Q: What surface does the antibody Fv cover on this bacterial VRR-NUC domain-containing protein?
The target sequence is MGIKKQPEYELQKAICRYLDVQYPRAIYLSDTVASVKLKIPQQMRNKAIQKSGVKIPDLLILEPRGAFSGLFIELKVDTPFKKNGELKAGDHLAGQMQTIKDLKQRGYYSCFSWGFEMTRTLIDRYFALADKN
The starting Fv is VH: DVQLQESGPSLVKPSQTLSLTCSVTGDSVSKRIWSWIRKFPGNRLEYMGYVYPDGSTYYNPSLKSRISITRDTSKNQYYLDLNSVTTEDTATYYCANNNGDYWGQGTLVTVSA VL: DIVLTQSPATLSVTPGNSVSLSCRASQSVQDFLHWYQQKSHESPRLLIKAASQRASGIPSRFSGSGSGTDFTLSINSVETEDFGMYFCQQEVQVNPTFGGGTKLEIK

Predicted structure:
């Protein structure tokens, strides 16, 4: 009996716990199936209740701050960028990048973040912005 | 309004510890990330480190064995200690919030025999 | 470490003209790129945060653009109070770094 490591789940869990402790009044939504292997019928059901062609980030912090209506973070264990600065190959990453760009145009703060320290720093910087209205 | 003020010695001898205080008014030392930055002669800026709201710290790897950042929430102050200084540590030292909206006026520290 | 390369090192301009300052990152910083102004004997002043957002109280003649690795600070119709040093700074990870600066001076 071995416990398989799920590094992205452990990161997501750690970030959610950080939010709960440091910002207990914050409202957020975290992707509940990001680390779950779904069987094909379950995948089809899940797709049926999501916007087609949009790859919503793993973590949605529903708290307006400064000029932003919320902080939407695509969580990664490691950088999704090559050393030359280009996004790594793959349709999944490309779709996530496009969704981030679309969210930014709509007034959200949205980005990739990798690792616990980077992500909690981003969260602390976001909550240090002035309240909206 | 948030205001930051550095205080400490302007002259430190080599091998000694450089110790600075940042006094913060208008905001809480426990609520933000608070930073120490220095500017060398020749206009090079270096981020030295910072303290998180939960009290944990980040230190620039180039300084990691020599730097300590601490705070006193009852006085609303945070501190820089830089051990074993050399003349290479001569710089203007700033405290600032991590977002960069508020900076102290800066204090020149000269390391000289 | 992420290296930020600013160009030109010095830019001479007659007041009233417009200029652009460049900052290039050695790897993607997404939008985590900030611009500071520093005049002689003053503390750095945040101009632009998150690549393109003017900080509070910054005149509209300052604007920022770019994403990823290539960033530009534009000053439309330079005024005499604009002369000084300009630094870019990245915060994509926990280890922030500054560019070497661009000196904006009167022609």
């Amino acid at each position: 009996m071995g416990i398989k490591k799920q590094p992205e789940y452990e990161l997501q869990k750690a970030i959610c716990r950080y939010l709960d402790v440091q910002y207990p009044r914050a409202i957020y939504l975290s992707d509940t199936v990001a680390s779950v292997k779904l069987k094909i019928p379950q995948q089809m059901r899940n797709k049926a209740i999501q916007k087609s062609g949009v790859k919503i980030p793993d973590l949605l912090i529903l708290e307006p701050r400064g000029a932003f209506s919320g902080l939407f973070i695509e969580l990664k264990v490691d950088t999704p960028f090559k050393k030359n600065g280009e996004l790594k190959a793959g349709d999944h990453l490309a779709g996530q990048m496009q969704t981030i760009k679309d969210l930014k145009q709509r007034g959200y703060y949205s980005c990739f973040s990798w690792g616990f320290e980077m992500t909690r720093t981003l969260i602390d910087r976001y909550f240090a912005l002035a309240d909206k209205n | 309004d948030v205001q930051l003020q550095e205080s400490g010695p302007s002259l430190v001898k080599p091998s000694q510890t450089l110790s600075l205080t940042c006094s913060v008014t208008g905001d809480s030392v426990s609520k933000r990330i608070w930073s120490w930055i220095r500017k060398f002669p020749g206009n090079r800026l270096e981020y030295m480190g910072y303290v998180y709201p939960d009290g944990s710290t980040y230190y620039n790897p180039s300084l990691k064995s020599r730097i300590s950042i601490t705070r006193d929430t009852s006085k609303n102050q945070y501190y820089l200690d830089l051990n074993s200084v050399t003349t290479e540590d001569t710089a203007t030292y700033y405290c600032a919030n991590n977002n960069g909206d508020y900076w102290g006026q800066g204090t020149l520290v000269t390391v000289s025999a | 470490d992420i290296v930020l390369t600013q160009s030109p090192a010095t830019l001479s301009v007659t007041p009233g003209n417009s200029v652009s300052l460049s900052c290039r990152a050695s790897q993607s910083v997404q939008d985590f790129l900030h611009w500071y102004q520093q005049k002689s004997h003053e503390s750095p002043r945040l101009l632009i945060k998150a690549a393109s957002q003017r900080a509070s109280g910054i005149p509209s003649r300052f604007s920022g653009s770019g994403s990823g690795t290539d960033f530009t600070l534009s000053i439309n119709s330079v005024e005499t109070e604009d002369f000084g040093m300009y630094f870019c700074q990245q915060e994509v990870q926990v280890n922030p770094t500054f560019g070497g600066g661009t000196k904006l001076e009167i022609k």

A: It covers the target helix carrying Arg120, Thr121, Asp124 and Arg125, an adjoining strand with Tyr109 and Phe112, and nearby loops. Numbering runs sequentially along each chain, without an antibody scheme. All structures and binding effects here are predictions, with no experiment behind them.

Q: What does VH Pro53Asp+Asn99Leu do?

A: The calculation strongly disfavors it. In the starting design, Pro53 rests against target Asp124, and Asn99 hydrogen-bonds to the backbone of target Arg125. Aspartate could repel Asp124, and leucine's side chain cannot hydrogen-bond, but the mutant has no reliable pose to support either explanation.

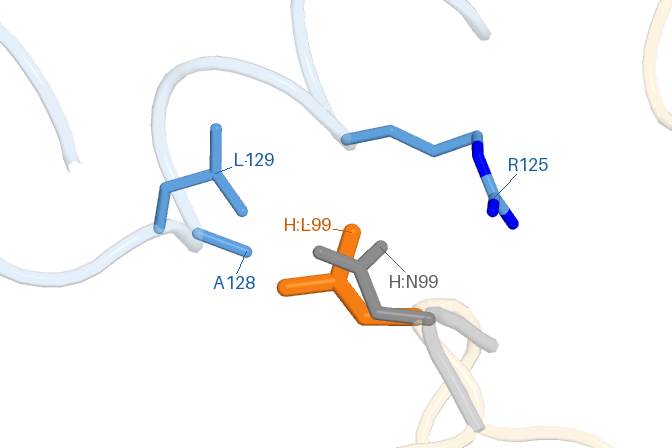
VH Asn99Leu, laid onto the earlier pose, is shown by target Arg125, Ala128 and Leu129, with the old side chain gray, the new one orange and the target blue. These views use one predicted model apiece and draw its polar contacts as dashes; only those that persist from model to model count as bonds in the text.

Q: And VL Glu91Ser?

A: Predicted affinity increases, making this the incumbent. In CDR-L3, glutamate's salt bridge to target Arg125 gives way to a hydrogen bond involving backbone. Perhaps burying the larger, charged side chain costs more than the bridge returns.

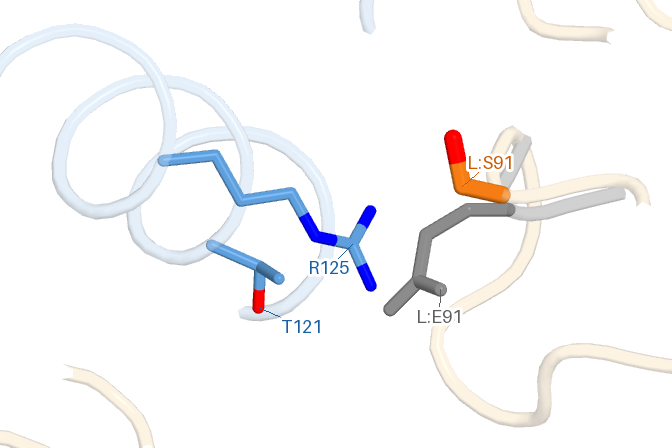
VL Glu91Ser is shown with target Thr121 and Arg125.

Q: How does VH Arg32Tyr fare?

A: The predicted effect is negative. Either CDR-H1 side chain lies against target Ala128, and VL Ser91 gains packing with target Arg125, so the contacts do not explain the result.

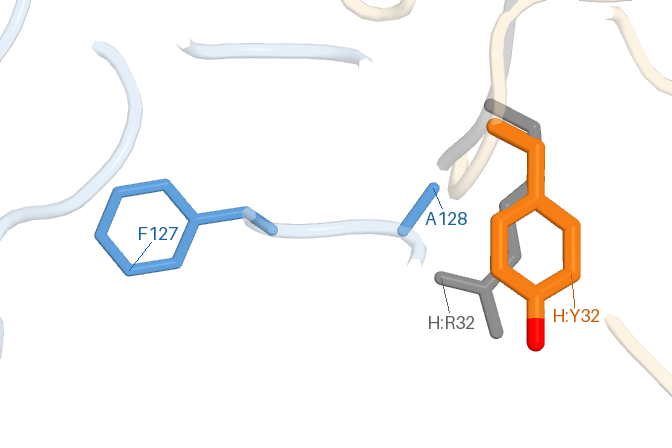
VH Arg32Tyr is shown beside target Phe127 and Ala128.

Q: What about VH Tyr52Arg+VL Val94Thr?

A: That mutant is expected to be a weaker binder. Tyr52, in CDR-H2, packs against target Arg120 and Thr121 and hydrogen-bonds to the latter. Arginine forms a salt bridge with target Glu117, but loses that hydrogen bond and brings positive charge near Arg120. Thr94 only grazes target Glu117 and Met118, where valine sits snugly. Either mutation could be responsible.

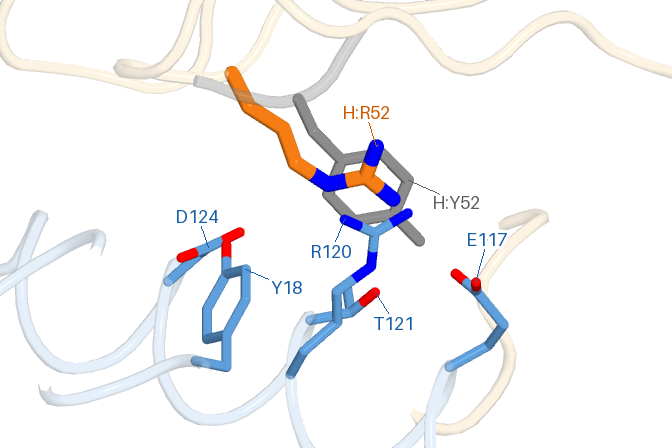
VH Tyr52Arg is shown among target Glu117, Arg120 and Thr121.

Q: What happens with VH Asn98Trp?

A: It brings a large predicted loss. Asn98, in CDR-H3, hydrogen-bonds to target Arg125. Tryptophan may be too bulky there, though no dependable pose emerges.

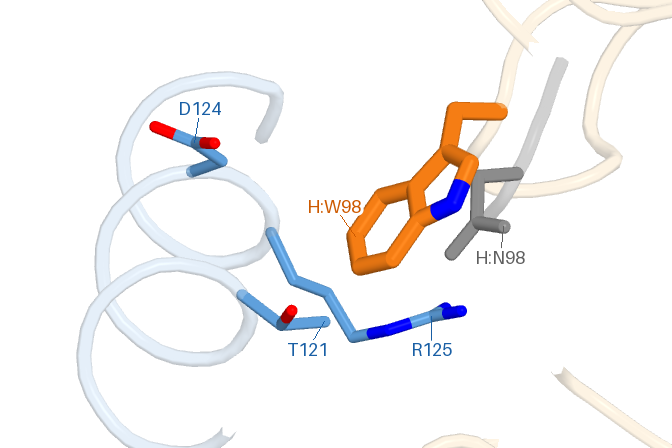
VH Asn98Trp is shown with target Thr121, Asp124 and Arg125.

Q: And VL Gln53Ile+Val92Asn?

A: The calculation favors the pair, which joins Ser91 in the incumbent. Ile53, in CDR-L2, keeps glutamine's contact with target Phe68, and a nonpolar side chain plausibly suits that ring better. Asn92 gives up valine's packing on target Trp114, only brushing it and Met118. Neither mutation is tried alone, so the credit cannot be divided.

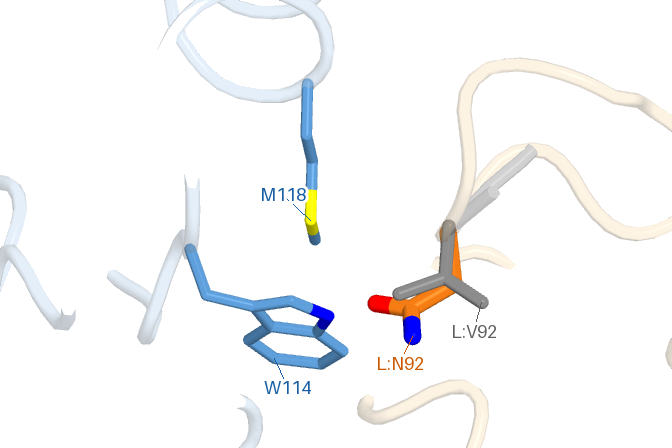
VL Val92Asn is shown near target Trp114 and Met118.

Q: What does VH Asp54Lys do?

A: Predicted affinity decreases sharply. Asp54, in CDR-H2, forms a salt bridge with target Arg120, whereas lysine makes only glancing contact with target Val21 and Gln22. It probably suffers from bringing a like charge toward the arginine while offering little in return.

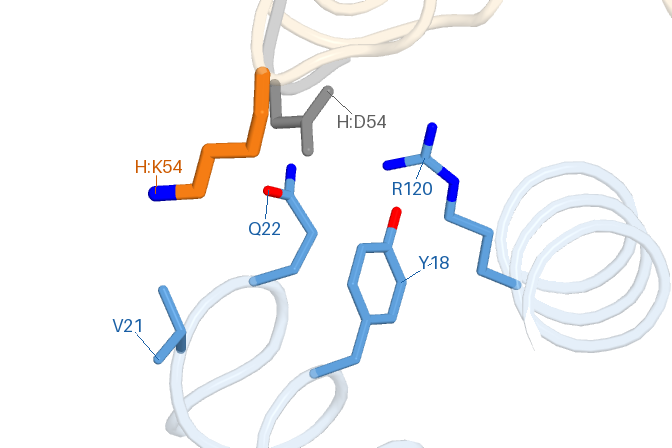
VH Asp54Lys is shown with target Val21, Gln22 and Arg120.

Q: How about VH Ser56Val+VL Ser91Glu?

A: The predicted effect is strongly negative. Valine lacks the hydroxyl with which Ser56 hydrogen-bonds to target Arg120. Glu91 restores the salt bridge to target Arg125, but the earlier single mutant favors serine there, so both mutations may contribute.

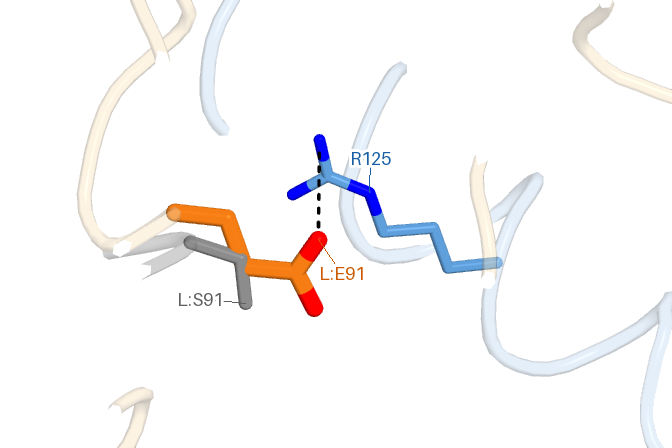
VL Ser91Glu is shown beside target Arg125.

Q: What about VH Tyr52Met?

A: This is a predicted loss. Methionine still lies along target Arg120, but the packing and hydrogen bond with target Thr121 disappear. Although VH Ile33 gains contact with target Arg125, that apparently cannot replace what the ring and hydroxyl provide.

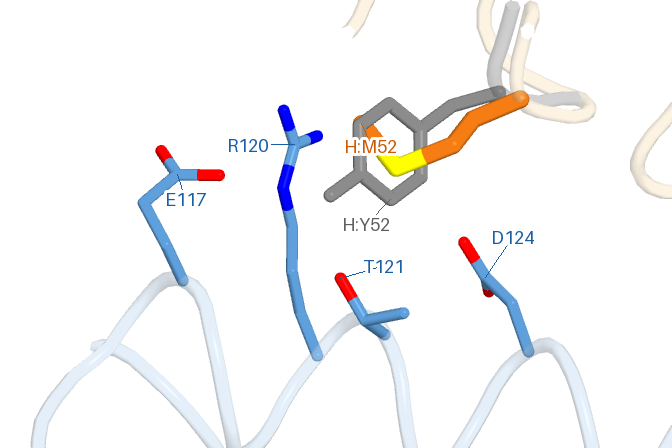
VH Tyr52Met is shown with target Arg120, Thr121 and Asp124.

Q: And VL Gln30Asp+Pro96Tyr?

A: A much weaker binder is expected. Gln30, in CDR-L1, nestles against target Phe81 and Phe112 and hydrogen-bonds to the Phe112 backbone, while Pro96 hardly reaches target Arg125. The shorter, charged aspartate may suit that aromatic patch poorly, or tyrosine may distort CDR-L3. Without a trustworthy pose, both are conjecture.

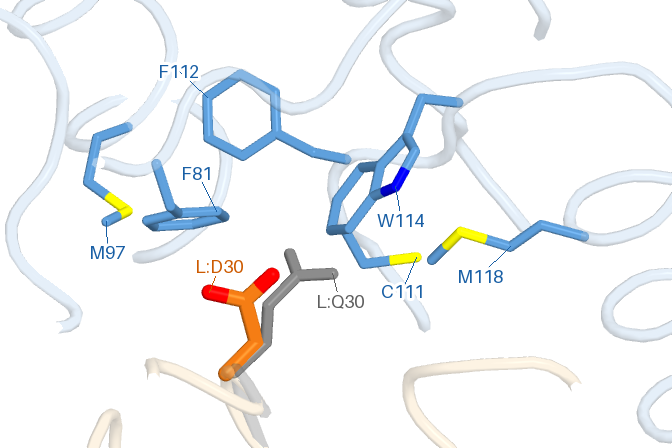
VL Gln30Asp, laid onto the earlier pose, is shown near target Phe81, Phe112 and Trp114.

Q: How does VH Ile33Leu+VL Gln93Gly fare?

A: It gives a predicted gain, and both mutations enter the incumbent. Leu33 keeps isoleucine's packing on target Asp124 and adds Arg125. Gly93 makes a backbone hydrogen bond to that arginine, which glutamine scarcely touches, and VH Tyr50 settles against target Thr121. A closer fit around Arg125 may explain the result, though neither mutation is isolated.

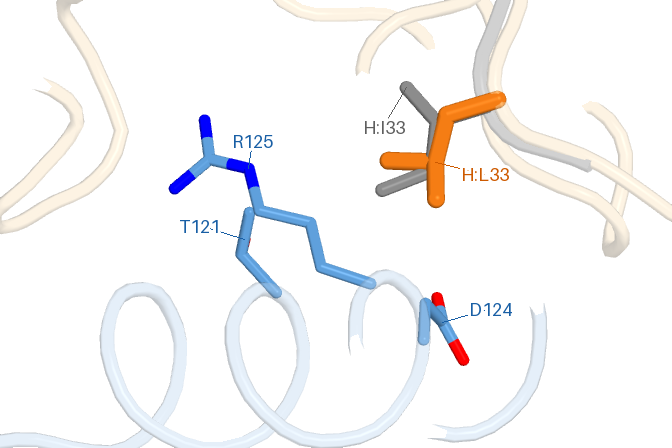
VH Ile33Leu is shown with target Thr121, Asp124 and Arg125.

Q: What happens with VH Tyr52Leu?

A: It is heavily disfavored by the calculation. Leucine packs on target Asp124 instead of Arg120 and Thr121, and the hydrogen bond is gone. VH Arg32, Tyr50 and Pro53 lose their packing while new contacts form elsewhere, suggesting that tyrosine helps position the whole Fv.

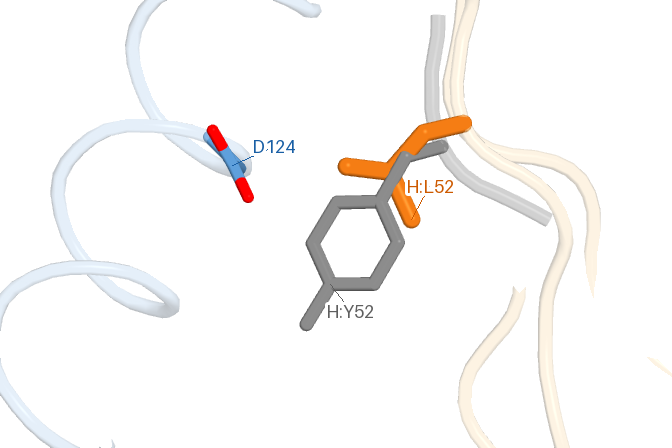
VH Tyr52Leu is shown near target Asp124, with the old binder laid onto the new pose.

Q: And VH Asp54Leu?

A: Predicted affinity is about unchanged, and the incumbent keeps aspartate. Leucine trades the salt bridge with target Arg120 for packing on target Tyr18 and Gln22. The bridge therefore seems replaceable, and lysine's problem is more likely its charge and poor packing.

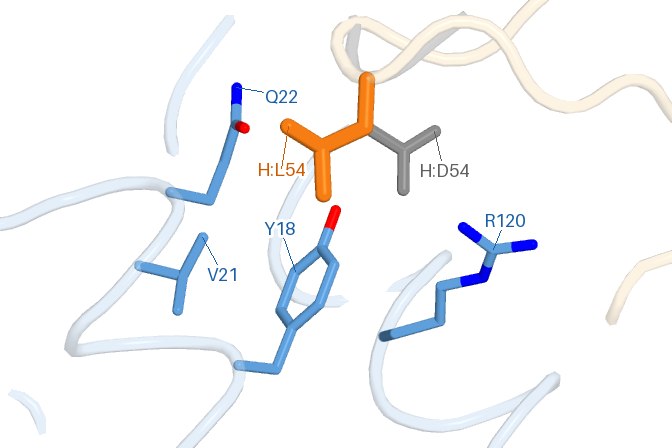
VH Asp54Leu is shown with target Tyr18, Gln22 and Arg120.

Q: What about VH Tyr52Thr+VL Phe32Leu?

A: The predicted loss is large. Thr52 loses tyrosine's hold on target Arg120 and Thr121 and merely skims Asp124. Phe32, in CDR-L1, spans target Tyr109, Cys111 and Leu122, while leucine retains only Tyr109. Both mutations shrink the contact surface, but their shares are unknown.

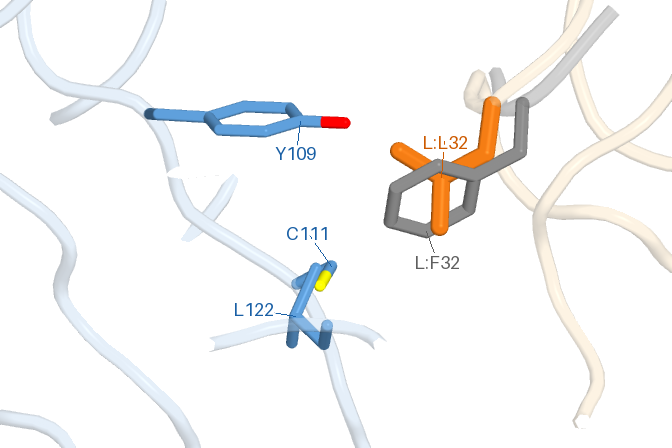
VL Phe32Leu is shown with target Tyr109, Cys111 and Leu122.

Q: Which design comes out best overall?

A: The one combining VH Ile33Leu with VL Gln53Ile+Glu91Ser+Val92Asn+Gln93Gly. It is expected to be a much stronger binder than the start, and its interface is modelled with confidence.
Its sequence is VH: DVQLQESGPSLVKPSQTLSLTCSVTGDSVSKRLWSWIRKFPGNRLEYMGYVYPDGSTYYNPSLKSRISITRDTSKNQYYLDLNSVTTEDTATYYCANNNGDYWGQGTLVTVSA VL: DIVLTQSPATLSVTPGNSVSLSCRASQSVQDFLHWYQQKSHESPRLLIKAASIRASGIPSRFSGSGSGTDFTLSINSVETEDFGMYFCQQSNGVNPTFGGGTKLEIK

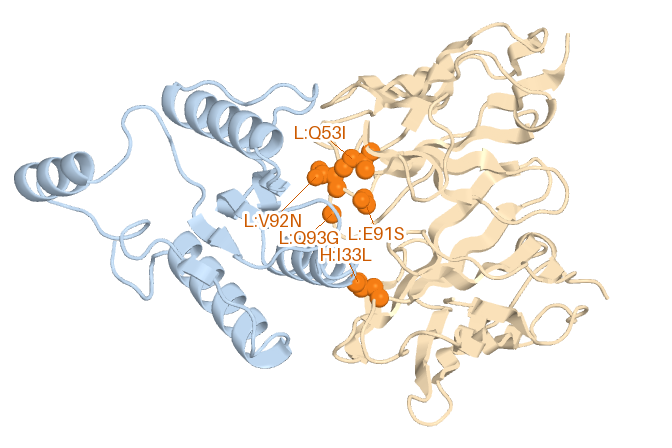
The final complex is shown with the target pale blue, the binder pale orange and side chains that differ from the start as orange spheres.

Q: So what does this target want from a binder?

A: The predictions favor surrounding target Arg125 with neutral hydrogen-bonding partners: VH Asn98 and Asn99, and the small VL Ser91 and Gly93, with VH Leu33 packed alongside. At target Arg120 and Thr121, they favor the ring and hydroxyl of VH Tyr52, since every mutant replacing it is disfavored. VH position 54 accepts either aspartate or leucine.

With less certainty, because the evidence comes from paired mutations, they favor a hydroxyl at VH 56, glutamine at VL 30 for the target Phe112 backbone, an aromatic ring at VL 32, and isoleucine at VL 53 against target Phe68. They argue against lysine at VH 54, tryptophan at VH 98, tyrosine at VH 32 and glutamate at VL 91, despite its salt bridge.